Mutating a minibinder against ZapA

The starting design was a 65-residue minibinder set against a helical surface of the cell division protein ZapA from Bacteroidales.

Target sequence: MGQNIKIKIAGVEYPLVASSPEMERMMRLAADAINQKLTAYDAKYPNKTLSDKLSFVALNEAVGRLAYQKRLADADAEAKRLQEDVESYIRNIEKDGR

Starting binder sequence: DPFFFVFLSKKQWDELFDKAESKADEDKDVQQAEFDFEVDGKIYKIKANMFKFGGRLNIDFIVKN

Structure prediction before any mutation:
Amino acid sequence: MGQNIKIKIAGVEYPLVASSPEMERMMRLAADAINQKLTAYDAKYPNKTLSDKLSFVALNEAVGRLAYQKRLADADAEAKRLQEDVESYIRNIEKDGR
Amino acid sequence: DPFFFVFLSKKQWDELFDKAESKADEDKDVQQAEFDFEVDGKIYKIKANMFKFGGRLNIDFIVKN
Repeated sequence: MGQNIKIKIAGVEYPLVASSPEMERMMRLAADAINQKLTAYDAKYPNKTLSDKLSFVALNEAVGRLAYQKRLADADAEAKRLQEDVESYIRNIEKDGR
Repeated sequence: DPFFFVFLSKKQWDELFDKAESKADEDKDVQQAEFDFEVDGKIYKIKANMFKFGGRLNIDFIVKN
């Protein structure tokens, strides 16, 4: 059973359902991040529309997501390389004495 | 600046993530860090919102200046 919550973005409340406490926490963090970015844009670009500023938020969120995905892919590649090094070391020990 | 992150190189992104991660307290599930980050001779004030879920530290960056 989900939890009924209200999420506020740019001053507008949205009634939503969070499927778990962890999901609710993520939804609140995401909304807070969006609102913080909008506040920063309001200070820097007072003459831009809300639509423009939300587009800037979307761009920054998408770029950040892609950068994080790349970092995860790089970490996975490094983990595989280390596994291969360990396996190679073990083969050398087996060859030399066993 | 909404275009700050668009122009970061992979190396600069890795440096940004590394710096935020170095400031994370492993005992906290939700935390924030603020730090300066230099790109091409200009200092940016970065706020890193960091939260743990799925066994990973997730980081969202906000440029304050």

The binder's N-terminal loop lay against target Y41, Y45, F56, L59 and N60. Its helix ran past target A67 and Y68, with binder D14, D18 and E21 forming salt bridges to target R71. Its strands covered the target from E22 to K37. All structures and effects described here came from computation, with no experimental measurement. Each variant was built on the best design so far and compared with it.

The first variant, F5->M with K47->F, was predicted to be neutral and was not kept. Binder F5 had rested against target N60, whereas methionine only grazed N60 and V63. Phenylalanine at binder position 47 could not make the lysine's hydrogen bond to target Q36. Binder F3 gained contact with target F56, perhaps offsetting these losses.

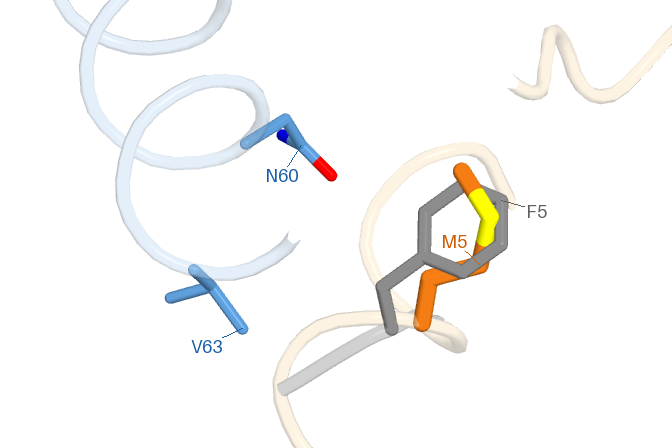
F5->M beside target N60 and V63, with the old side chain gray, the new one orange and target residues blue. Dashes in these pictures mark polar contacts in a single prediction; the text counts only contacts that most of the models share.

E21->D with I62->K was predicted to impair binding and was dropped. Binder E21 had paired with target R71, and binder I62 had nestled against target Q36 and K37. The variant could not be placed reliably, so its contacts were unknown. A shorter acid might reach R71 poorly, and lysine might repel K37, but neither effect was isolated.

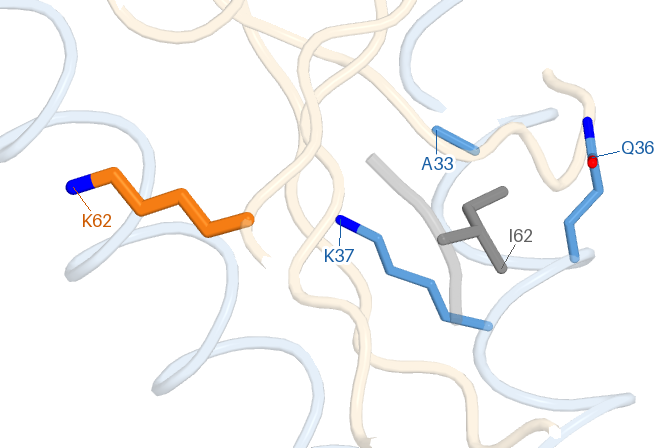
I62->K near target A33, Q36 and K37, with the variant overlaid on the earlier design's pose.

V30->D was predicted to stabilize the complex and was carried forward. Valine on the binder's first strand had simply leaned against target R25. Aspartate formed a salt bridge with it, and binder K52 gained a backbone hydrogen bond to the same arginine. Answering that positive charge probably did more than nonpolar contact had.

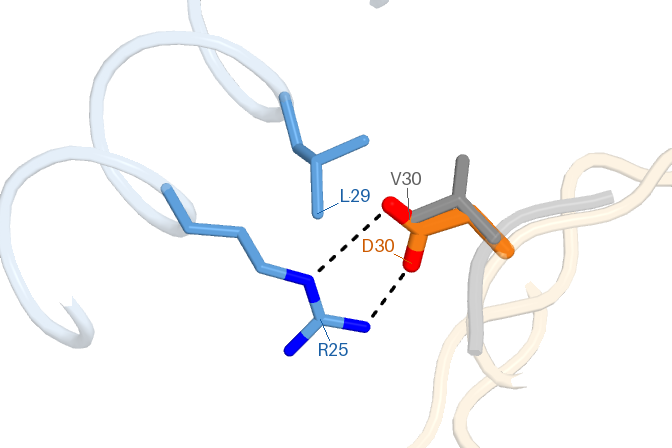
V30->D with target R25 and L29.

F17->L came out behind in the prediction and was discarded. The phenylalanine on the binder's helix had sat against target A67, Y68 and R71. With leucine, no trustworthy placement emerged. A flat aromatic ring can lie along tyrosine and arginine side chains, and the smaller, branched leucine may have been a poor substitute.

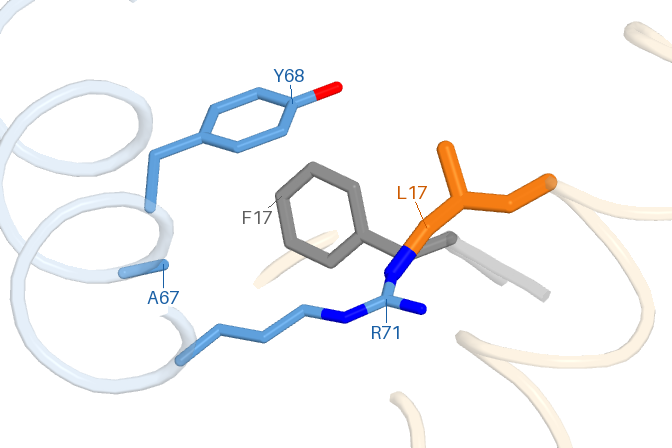
F17->L with target A67, Y68 and R71.

With F3->L and F17->Y, the modelled interface improved, and this became the best design so far. Binder L3 touched target F56 as well as L59, the phenylalanine's partner. Binder Y17 kept an aromatic ring against target Y68 and R71, though it no longer lay against A67. The binder's loop gained backbone hydrogen bonds, from P2 to target Y41 and from F5 and V6 to target N60, while binder L57 lost its bond to target Y68. The loop may have seated more snugly, but neither mutation could be credited alone.

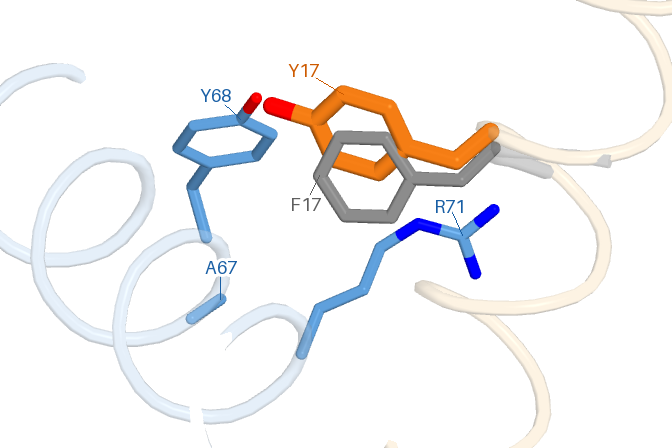
F17->Y with target A67, Y68 and R71.

V6->A with D60->S was predicted to be strongly deleterious and was rejected. Binder V6 had fitted against target L59, N60 and V63, whereas alanine only brushed the latter pair, and the backbone hydrogen bonds from binder positions 5 and 6 to N60 disappeared. Serine at binder position 60 gave up the salt bridge to target K37, although it also removed a negative charge near target E61. Binder F53 shifted from target R25 and L29 toward E22. Either mutation could have been responsible.

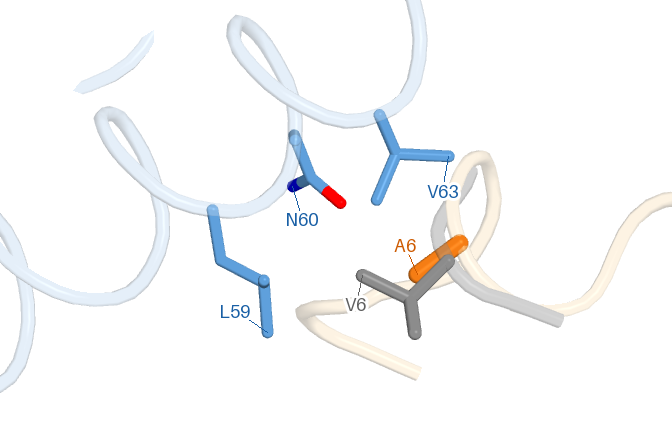
V6->A with target L59, N60 and V63.

K10->Q was predicted to improve binding and was adopted. The lysine on the binder's helix had lain along target K70 and formed a salt bridge with target D74. Glutamine gave up that bridge but stayed against K70, settled onto target A67 and hydrogen-bonded to its backbone. Elsewhere, binder N49 gained a hydrogen bond to target Q36, and binder F53 met target E22. A neutral amide plausibly suited this spot because it reached the backbone without putting another positive charge beside K70.

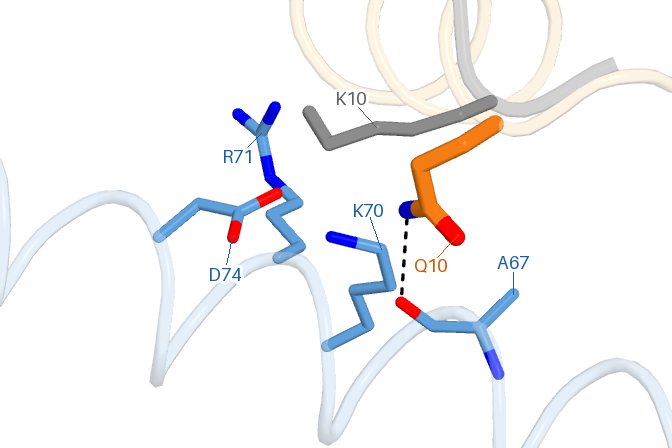
K10->Q with target A67, K70, R71 and D74.

K64->E was predicted to destabilize the complex greatly and was not retained. Neither residue, near the binder's C-terminus, touched the target consistently. The binder's N-terminus rearranged, with D1 and P2 moving against target K44 and P2 losing its hold on target Y41 and Y45. The charge reversal may have acted indirectly, but local contacts did not explain the result.

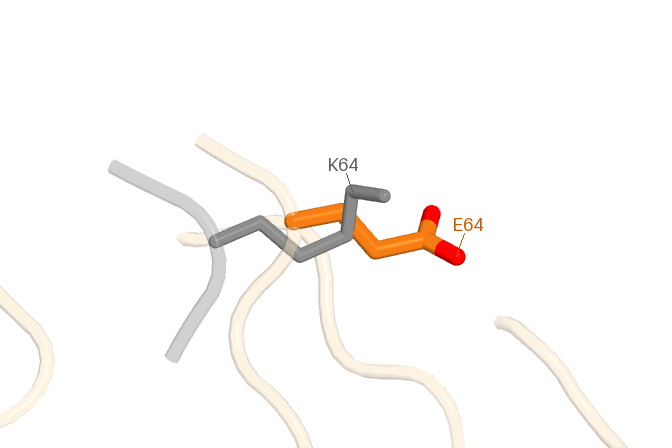
K64->E, with no target residue close enough to draw.

D18->Q together with K64->E came out behind in the prediction and was set aside. Glutamine at binder position 18 traded the salt bridge with target R71 for a glancing contact, and binder D14 lost its own bridge while still touching that arginine. Position 64 again stayed clear of the target. The setback was smaller than with K64->E alone, so it could not be pinned on D18->Q.

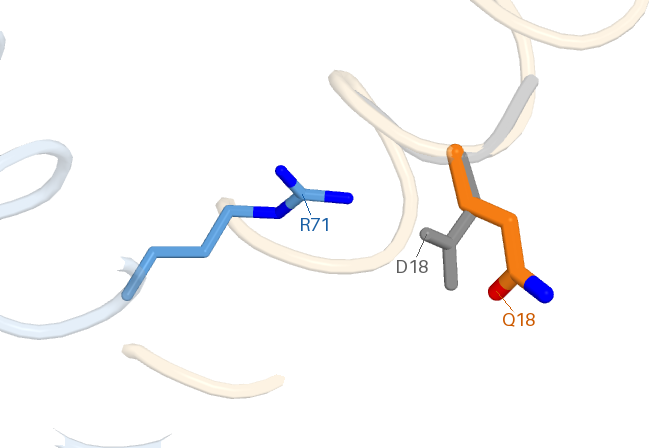
D18->Q with target R71.

Under D18->R, the modelled interface deteriorated, and the aspartate was retained. The new arginine hardly met target R71, binder D14 again lost its salt bridge, and binder F53 left target E22. Since both replacements at position 18 also broke D14's bridge, the binder's acids appeared to hold R71 as a group.

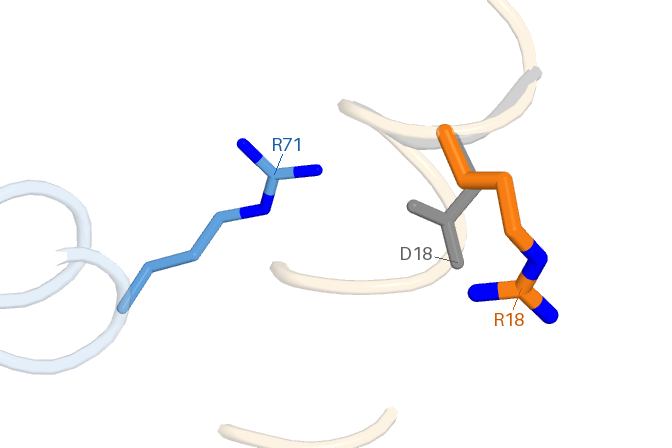
D18->R with target R71.

R56->K was predicted to be neutral, leaving the best design so far unchanged. The arginine on the binder's third strand only skimmed target L72 by this stage, and lysine made no lasting contact. There was apparently little to lose at this edge.

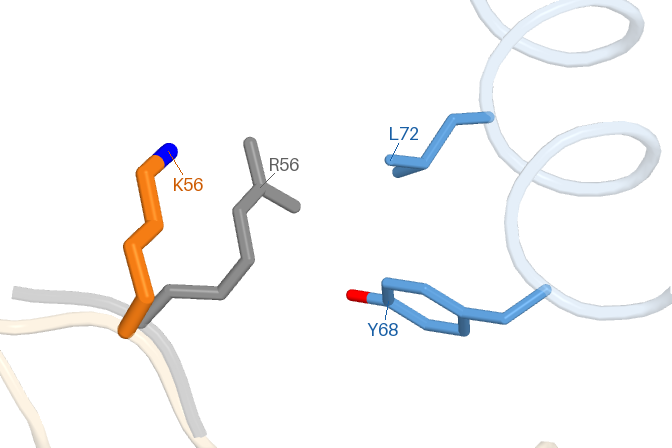
R56->K with target Y68 and L72.

Combining V6->A and D18->Q was predicted to impair binding severely, and neither was kept. Binder A6 retained contact with target L59 and its backbone hydrogen bond to N60, but lost valine's close fit against N60 and V63. Binder positions 14 and 18 both lost their salt bridges to target R71, and binder F53 slipped off target E22. Weakening separate anchors at once could account for the large effect, though their shares were unknown.

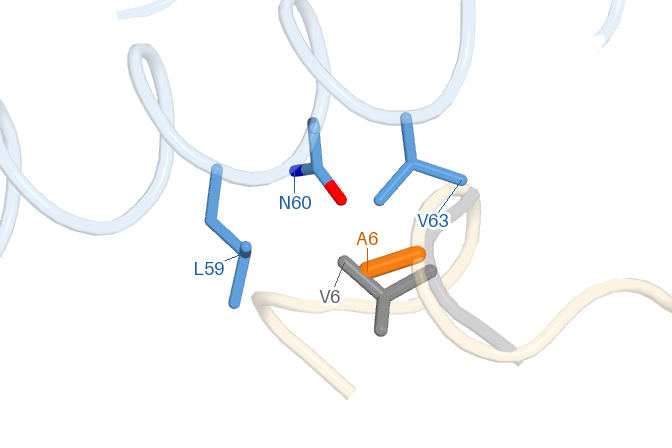
V6->A with target L59, N60 and V63.

E15->K came out level in the prediction and was not carried forward. Although on the binder's contacting helix, neither side chain engaged the target persistently, which probably explained why reversing the charge mattered so little.

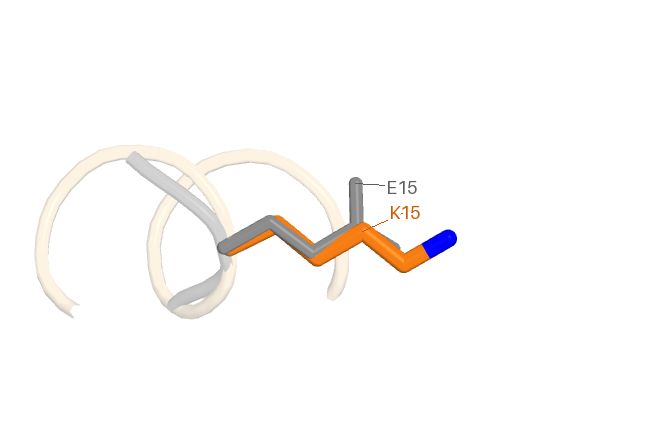
E15->K, with no target residue near enough to show.

I62->H was predicted to be deleterious and was dropped. Histidine kept the isoleucine's contacts with target Q36 and K37 and added A33. However, binder P2 moved from target Y45 and F56 toward A40, and binder D1 shifted against target K44. The more polar ring may have fitted less well and disturbed the loop, so an added contact was no guarantee of a gain.

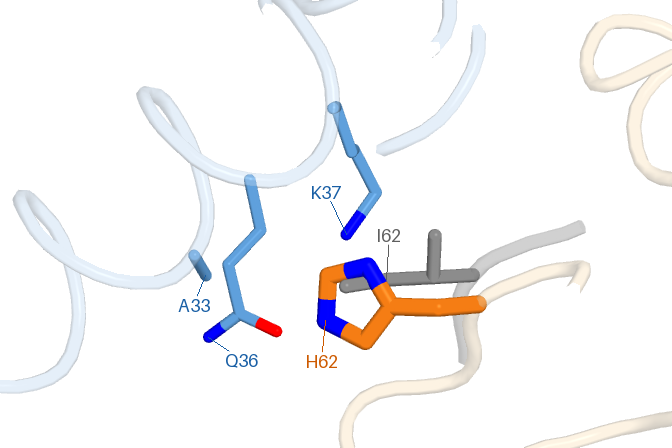
I62->H with target A33, Q36 and K37.

Q10->S was predicted to destabilize the complex, so glutamine stayed. Serine lost the hydrogen bond and close contact with target A67 and scarcely reached K70, while binder N49 lost its bond to target Q36. Being neutral and polar was apparently insufficient without glutamine's length.

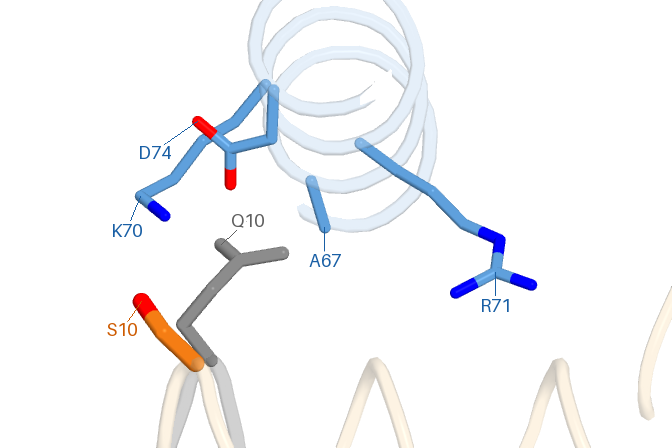
Q10->S with target A67, K70, R71 and D74.

E15->K with I43->T came out behind in the prediction and was rejected. Neither binder position made sustained target contact before or after, yet binder D1, P2 and L3 lost interactions with target Y45, F56 and L59, respectively. Because E15->K alone had been neutral, I43->T was the likelier cause, perhaps by unsettling the binder's own fold.

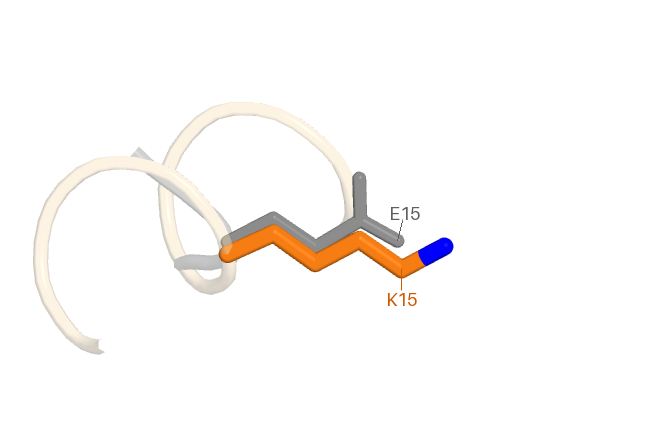
E15->K, with no target residue within drawing range.

The best design overall carried F3->L, K10->Q, F17->Y and V30->D. It came out far ahead of the start in the prediction, with a confidently modelled interface.

Final binder sequence: DPLFFVFLSQKQWDELYDKAESKADEDKDDQQAEFDFEVDGKIYKIKANMFKFGGRLNIDFIVKN

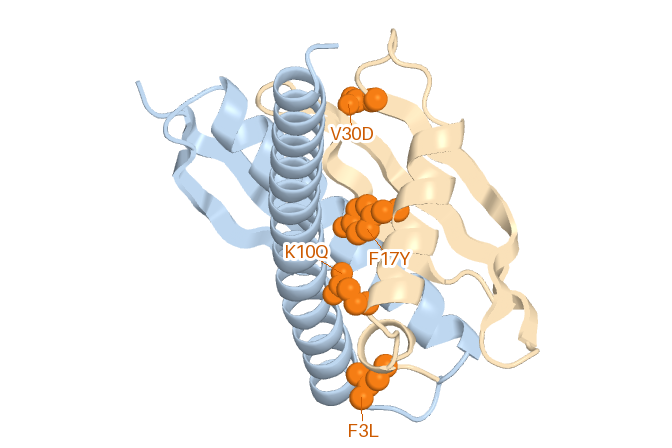
The whole final complex, with the target pale blue, the binder pale orange and side chains that differ from the start as orange spheres.

For this target, the predictions favored a nonpolar binder loop, with P2, L3 and V6 against target Y41, Y45, F56, L59 and V63 and backbone hydrogen bonds to N60. On the binder's helix, they favored glutamine at position 10 to reach target A67, an aromatic ring at 17 against Y68 and R71, and acids at 14, 18 and 21 around R71. On the strands, they favored aspartate at 30 facing target R25 and isoleucine at 62 against Q36 and K37, with binder D60 also pairing with K37. They argued against small side chains at 10 and probably 6, leucine at 17, a positive charge at 18 and histidine at 62. They also cautioned against treating binder K64 and I43 as free to change merely because neither held the target directly.